Designing a minibinder against SecB

The target is the protein-export protein SecB from a Rhodospirillaceae bacterium, a chaperone that keeps proteins unfolded ahead of export.

Target sequence: MSDTSANTKQPAPVPIRFLGQFIRDLSFEVPHAPEIFDDMRRTAPDIPVSFDIGARHTGGATFEVSINVSLRASVSERPAFILELAYAAMVEVDPRAVSEDQLHPALLIEIPRYLFPFVRQIVSDLTVGGGFPPLMLQMVDFVDLYRRKFGDQPQKIELLASAQA

Starting 84-residue binder: SIERYEEAAELTPVRLIVEEDENGNPVRMAAVEAYGKEFRFRVPKDAVSEEALEEALLTAKFNALLELSPKEFEEYQKELAAAQ

A model of the two together, with the target as the first chain:
């Protein structure tokens, strides 16, 4: 007897199996090296960060979920570095255990939230490797990011991670 | 559920068109219209058999529906039901 229809304020966790994670695309450029490093000692860079989230169905019950990060650091209106990263995961979602109200936020809020620490580390490593101080991305409000993209108030979702195969 | 997306995708129109990439090479595109919005997805080069093409087009329709918010998708389902 596993039916829990009496009270729906706390929906069951969404079962997700991670099949793999990978860098889909990465570019890092320092167009004004080495002169820009002198400028950076005198003036702190302006580093606007933009994030985007995406999901695509790849067949059956599998989806690819991505976080896209764009960074364009500048000093005195010249680019210091340009970083583009698309980081992705392949996930399997149980089609019988997930309503459509749960599927969209699971793919576009909760899975990106899971992926973010990896994105944060990659960005830090790239900036250090590029000769800059490490850039530590701040926490991202993925609910707010979802709401800005889709204009909806998302259903609160908890993921239930499958055991490792 | 995924089934509701699949059912809506079956009813969603798609056109196969050809565009040029940045090098001037032809690229097959799936043009999907849903909820008054148009989406375009690249058709994989290896989708050459009739079955592979049908699967690619159905996937493109599904992916178009994922670009809709859940509220938009719910309204679109109502539009599809009313049109039947």
């Amino acid at each position: 007897m596993s039916d829990t229809s009496a009270n729906t304020k706390q929906p069951a966790p969404v079962p997700i199996r991670f099949l793999g994670q990978f860098i889909r695309d990465l570019s890092f450029e320092v167009p004004h090296a080495p002169e820009i490093f002198d400028d950076m000692r005198r003036t702190a860079p302006d580093i606007p960060v933009s994030f985007d989230i995406g999901a695509r169905h790849t067949g059956g019950a599998t989806f690819e979920v991505s976080i896209n990060v764009s960074l364009r650091a500048s000093v005195s209106e010249r680019p210091a570095f340009i970083l583009e990263l698309a980081y992705a995961a392949m996930v399997e979602v149980d089609p019988r255990a997930v309503s459509e109200d749960q599927l969209h936020p699971a793919l576009l809020i909760e899975i990106p939230r899971y992926l973010f620490p990896f994105v944060r580390q990659i960005v830090s490593d790239l900036t250090v490797g590029g000769g800059f101080p490490p850039l530590m991305l701040q926490m991202v409000d993925f609910v707010d990011l979802y709401r800005r993209k889709f204009g909806d108030q998302p259903q609160k979702i908890e993921l239930l991670a499958s055991a490792q195969a | 559920s995924i089934e509701r997306y699949e059912e809506a995708a079956e009813l969603t129109p798609v056109r196969l068109i050809v565009e040029e990439d940045e090098n001037g090479n032809p690229v097959r595109m799936a043009a999907v219209e849903a909820y008054g919005k148009e989406f375009r997805f690249r058709v994989p080069k290896d989708a050459v058999s009739e079955e592979a093409l049908e699967e690619a087009l159905l996937t493109a329709k599904f992916n178009a529906l994922l670009e809709l918010s859940p509220k938009e998708f719910e309204e679109y389902q109502k539009e599809l039901a009313a049109a039947q």

The site on the target includes a strand and turn from Ala55 to Phe63, a loop from Val93 to Asp101, helical Leu103, His104, Tyr146 and Phe150, and nearby Asp152. Every structure and outcome here is computed, and none is measured. Each mutant is built from and compared with the template, the best design so far. Mutations always refer to the binder.

Q: What do S1R and Y5R do at the binder's N-terminus?

A: The mutant is expected to be a much weaker binder. In the template, Ser1 hydrogen-bonds through its backbone to target Glu100, and Tyr5 rests on target Leu103. The mutant has no reliable placement. A charged arginine may suit that leucine poorly, but either mutation could be responsible.

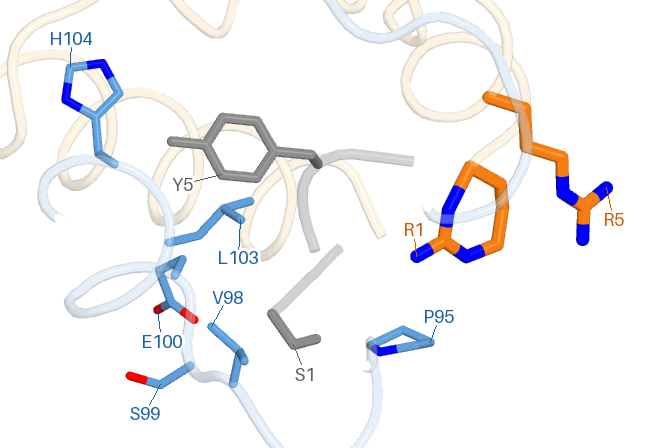
S1R and Y5R overlaid on the template's pose near target Glu100 and Leu103, with old side chains gray, new ones orange and target residues blue. Dashes in these pictures mark polar contacts in a single prediction; a bond that most other predictions lack is treated as absent in the text.

Q: How does Y5I fare alongside L68V?

A: It scores far below the template. Its binding geometry is uncertain. Isoleucine stays hydrophobic but may not reach target Leu103 as tyrosine does. Valine might also disturb the loop where Leu68's backbone hydrogen-bonds to target His104.

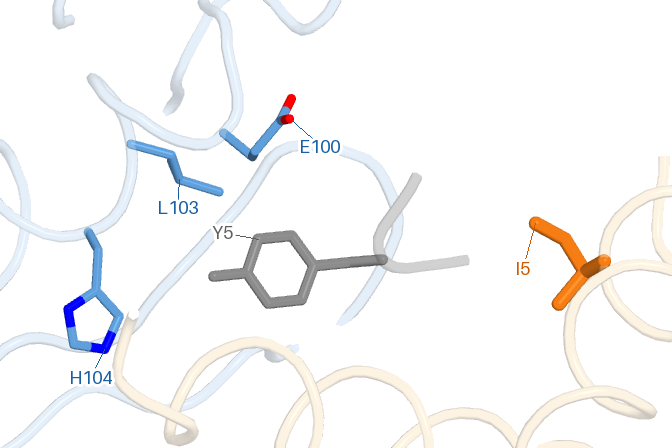
Y5I overlaid on the template's pose, with target Glu100, Leu103 and His104.

Q: What follows from T59I in helix 2 and E74Q in helix 3?

A: The pair is predicted to strengthen binding and becomes the template. Thr59 only grazes target His57, whereas the larger, nonpolar Ile59 lies against target Gly59, which has no side chain to obstruct it. Neither residue at 74 makes a lasting contact, though removing a negative charge could help near an acidic target loop.

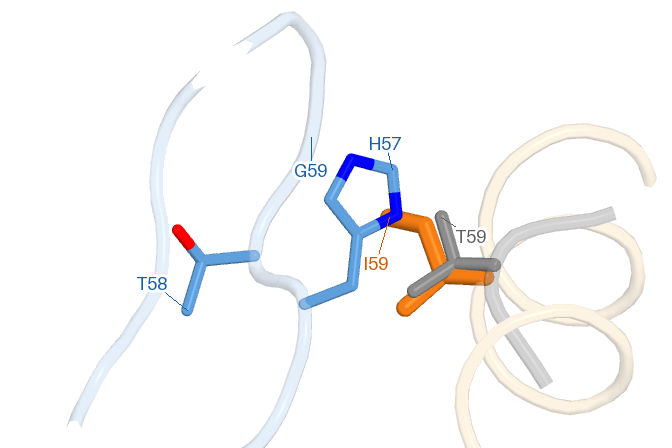
T59I beside target His57, Thr58 and Gly59.

Q: What happens with F62R in helix 2?

A: Predicted binding is much weaker. Phe62 packs against target His57 and Phe63, and with arginine the complex cannot be modelled with confidence. A flexible, charged chain is probably a poor substitute for a ring between these rings.

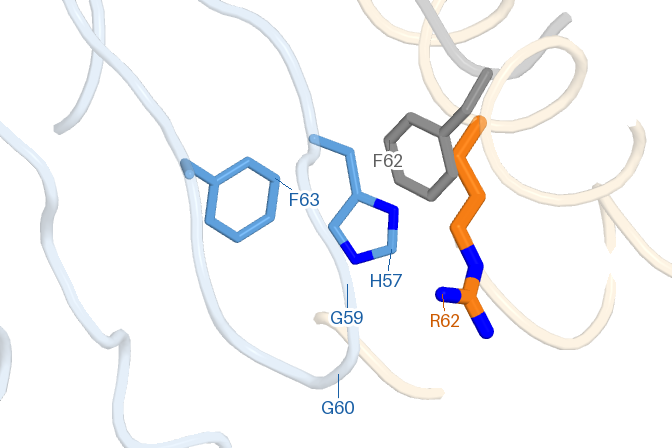
F62R with target His57 and Phe63.

Q: And F62T, combined with P70E at the start of helix 3?

A: This mutant falls far below the template. No dependable pose emerges. Threonine is probably too short to span target His57 and Phe63, while glutamate replaces the rigid proline that sits against target His104. Their effects cannot be separated here.

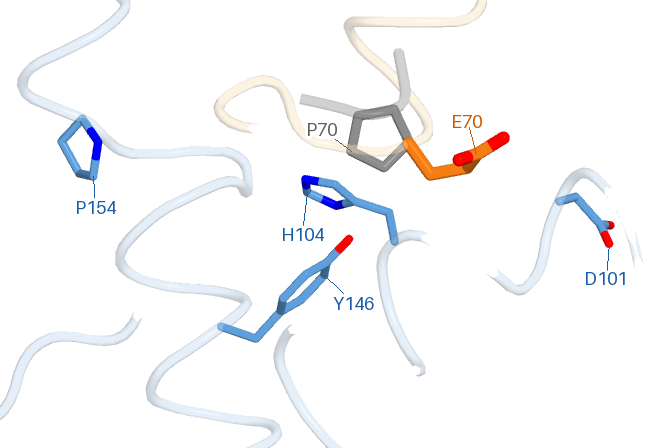
P70E near target Asp101, His104 and Tyr146.

Q: What comes of pairing Y5E with E67L?

A: The pair is predicted to weaken binding greatly. The model finds no convincing arrangement. Glu67 only brushes target Phe150, so the likelier cause is trading Tyr5's packing on target Leu103 for a negative charge near target Glu100.

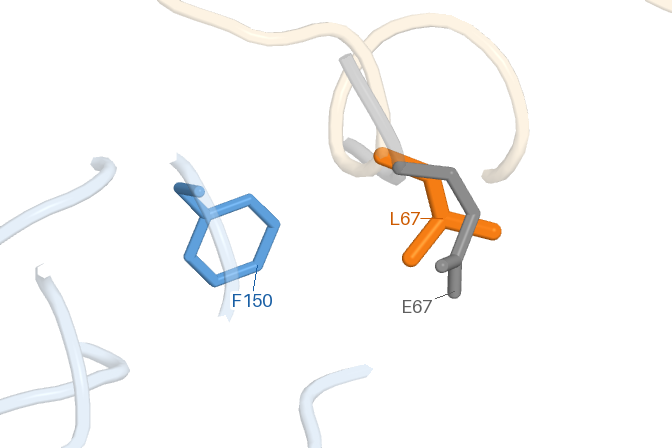
E67L overlaid on the template's pose beside target Phe150.

Q: How does F62M compare?

A: It scores far below the template. Again the pose is unreliable. Methionine is nonpolar and similar in bulk, so the contact with target His57 and Phe63 seems to need phenylalanine's flat shape as well as its hydrophobicity.

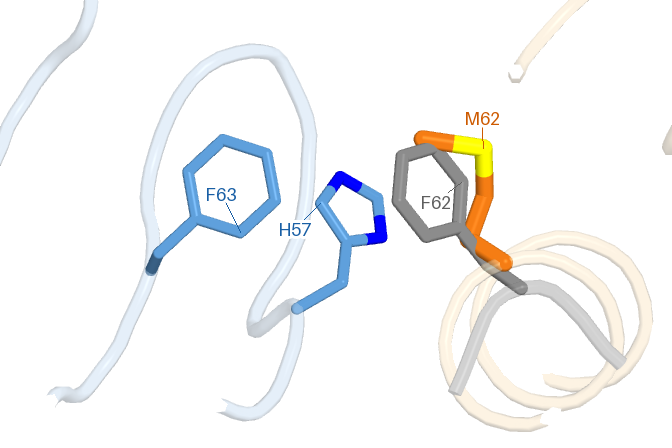
F62M with target His57 and Phe63.

Q: What does I2W do in helix 1?

A: The mutant is expected to be a stronger binder and is the new template. Ile2 touches target Ala61, Phe63 and Val93. Tryptophan keeps these partners and extends to Pro95, Glu100 and Leu103, suggesting that its broad ring fills a largely nonpolar pocket more completely.

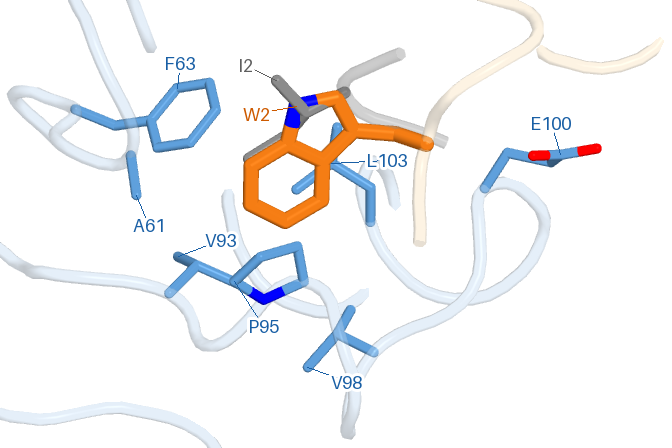
I2W among target Ala61, Phe63, Val93, Pro95, Glu100 and Leu103.

Q: What is the effect of P70Q?

A: Predicted binding weakens sharply. The template's Pro70 nestles against target His104 and Tyr146, while the glutamine mutant has no trustworthy pose. Proline may supply both a compact packing surface and a rigid start to helix 3.

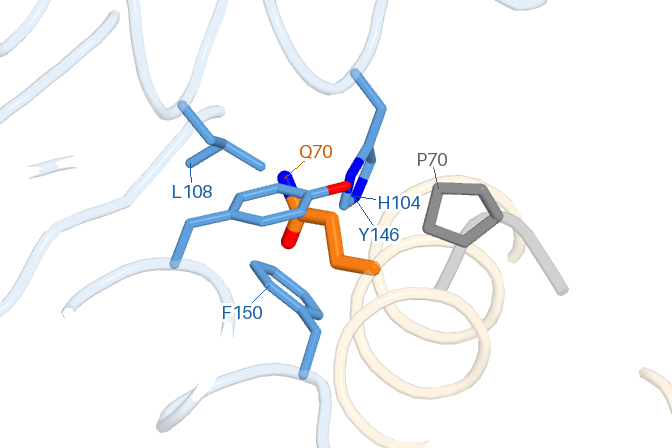
P70Q overlaid on the template's pose near target His104, Tyr146 and Phe150.

Q: What about Y5F, which removes a hydroxyl group?

A: It scores below the template. Tyr5 packs on target Glu100 and Leu103, but Phe5 keeps only Glu100. The hydroxyl may help position the ring, although no hydrogen bond from it is seen.

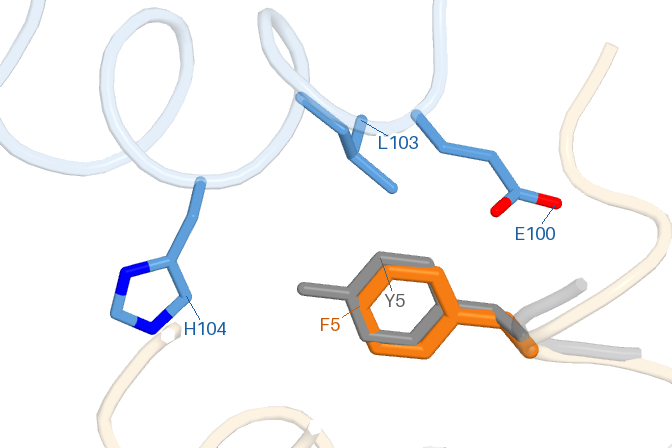
Y5F with target Glu100, Leu103 and His104.

Q: How does I59V turn out?

A: This mutant is expected to be a weaker binder. Valine touches target His57 and Thr58 but leaves Gly59. Isoleucine's extra carbon apparently helps it reach the turn.

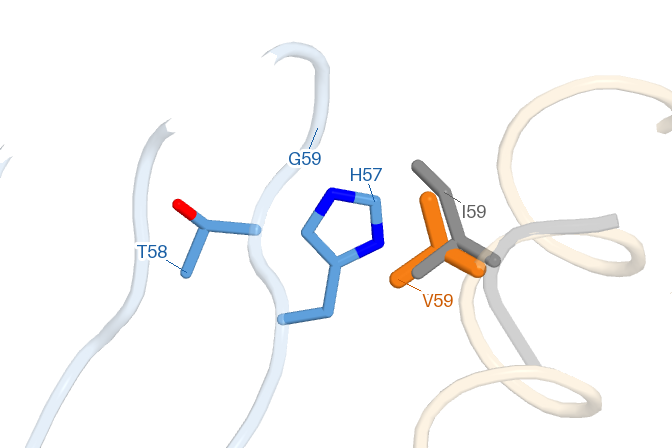
I59V beside target His57, Thr58 and Gly59.

Q: What if W2L is combined with Q74E?

A: Together they are predicted to weaken binding. Leu2 retains target Ala61, Phe63, Pro95 and Leu103 but loses Val93 and Glu100, consistent with a less well filled pocket. Position 74 has no stable contact either way, yet its restored charge might contribute.

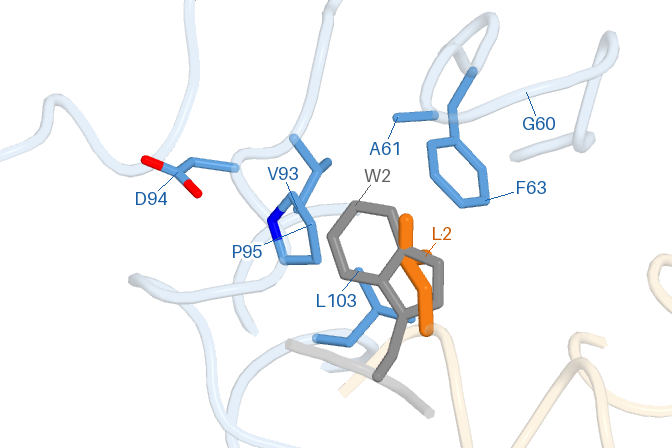
W2L among target Ala61, Phe63, Val93, Pro95 and Leu103.

Q: Where do W2D and Y5N leave the design?

A: The mutant scores far below the template. Its position on the target is unresolved. Small polar side chains replace both aromatic rings, probably stripping the cover from target Phe63, Val93, Pro95 and Leu103.

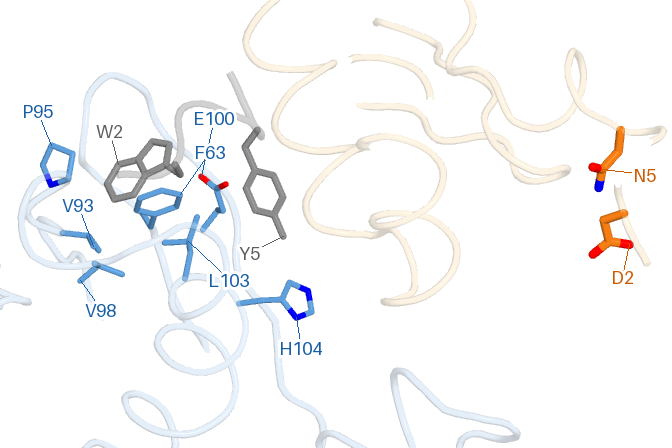
W2D and Y5N overlaid on the template's pose near target Phe63, Val93, Pro95 and Leu103.

Q: What does F62Y do by adding a hydroxyl group?

A: It is predicted to weaken binding greatly. Phe62 in this template contacts target His57, Phe63 and Leu103, whereas Tyr62 keeps only His57. Binder Tyr5 also loses Leu103. Trp2 gains a hydrogen bond to the backbone of target Val98, and Leu66 now touches His57, but these evidently do not compensate. The hydroxyl may not fit this snug, nonpolar spot.

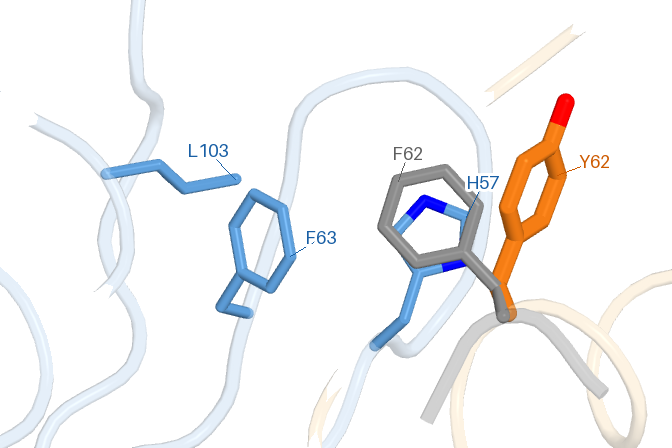
F62Y with target His57, Phe63 and Leu103.

Q: How do R4I in helix 1 and S69V in the loop before helix 3 perform?

A: A much weaker binder is expected. The template's Arg4 forms salt bridges with target Glu100 and Asp101, and Ser69 lies against target Phe150. The mutant cannot be placed reliably. Losing the charge pairing is a plausible cause, but valine could also strain the loop.

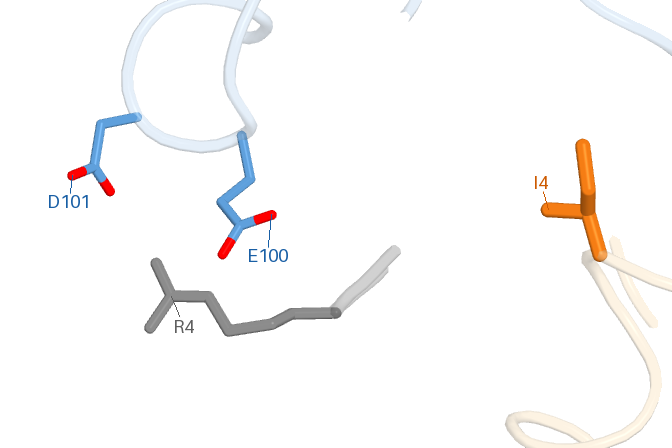
R4I overlaid on the template's pose beside target Glu100 and Asp101.

Q: What results from E72Q and Q77R in helix 3?

A: The mutant scores above the template and replaces it. Neither original residue holds a steady contact, nor does Gln72, but Arg77 forms a salt bridge with target Glu100 as Arg4 loses its own. Ser1 gains a hydrogen bond to the backbone of target Pro95, and Trp2 to the backbones of Val93 and Val98. Both mutations make the binder less negative, which may suit this acidic region, so neither can take sole credit.

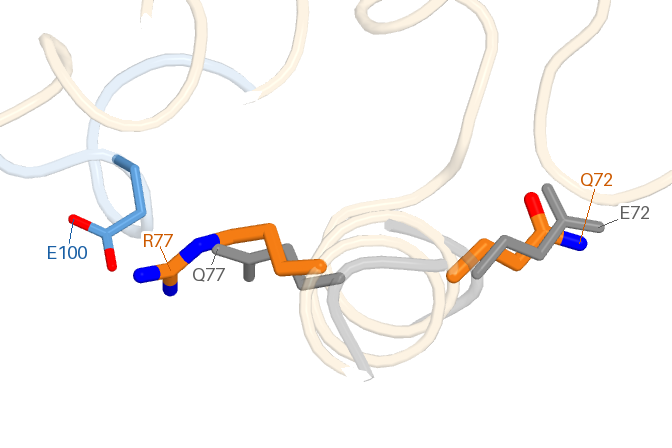
Q77R and E72Q, shown with target Glu100.

This mutant is the best design overall, carrying I2W, T59I, E72Q, E74Q and Q77R. It is predicted to bind far more strongly than the starting design, with a confidently modelled interface.

Final sequence: SWERYEEAAELTPVRLIVEEDENGNPVRMAAVEAYGKEFRFRVPKDAVSEEALEEALLIAKFNALLELSPKQFQEYRKELAAAQ

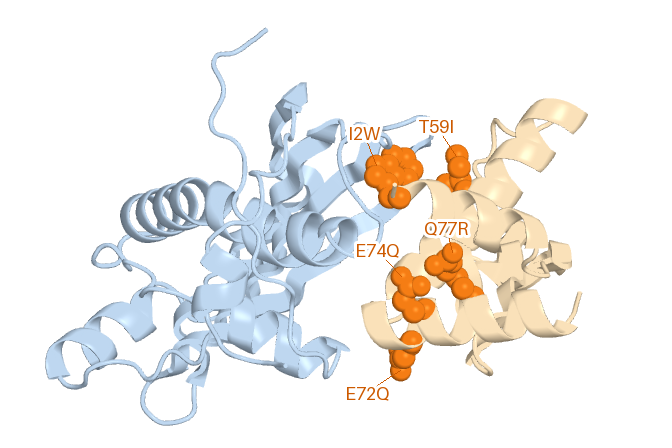
The final complex, with the target pale blue, the binder pale orange and side chains that differ from the start as orange spheres.

The predictions favor an aromatic core on the binder: tryptophan at 2 in the pocket around target Phe63, Val93 and Pro95, tyrosine at 5 over Leu103, and phenylalanine at 62 against His57 and Phe63. They also favor isoleucine at 59 on target Gly59 and proline at 70 against His104.

Around that core, binder Asn63 hydrogen-bonds to the backbone of target His57, and the backbones of Leu66 and Leu68 bond to His104, while Ser69 and the Lys71 backbone bond to Asp152. These bonds are not tested in isolation. Near target Glu100 and Asp101, the favored design offers positive or neutral polar side chains: Arg4, Arg77 and Gln74, which now hydrogen-bonds to both acids.

The predictions argue against smaller or charged replacements for the aromatic residues, against losing Pro70 and, less certainly, against negative charge near the acidic loop. Even close substitutes such as Y5F, I59V and F62Y are expected to weaken binding.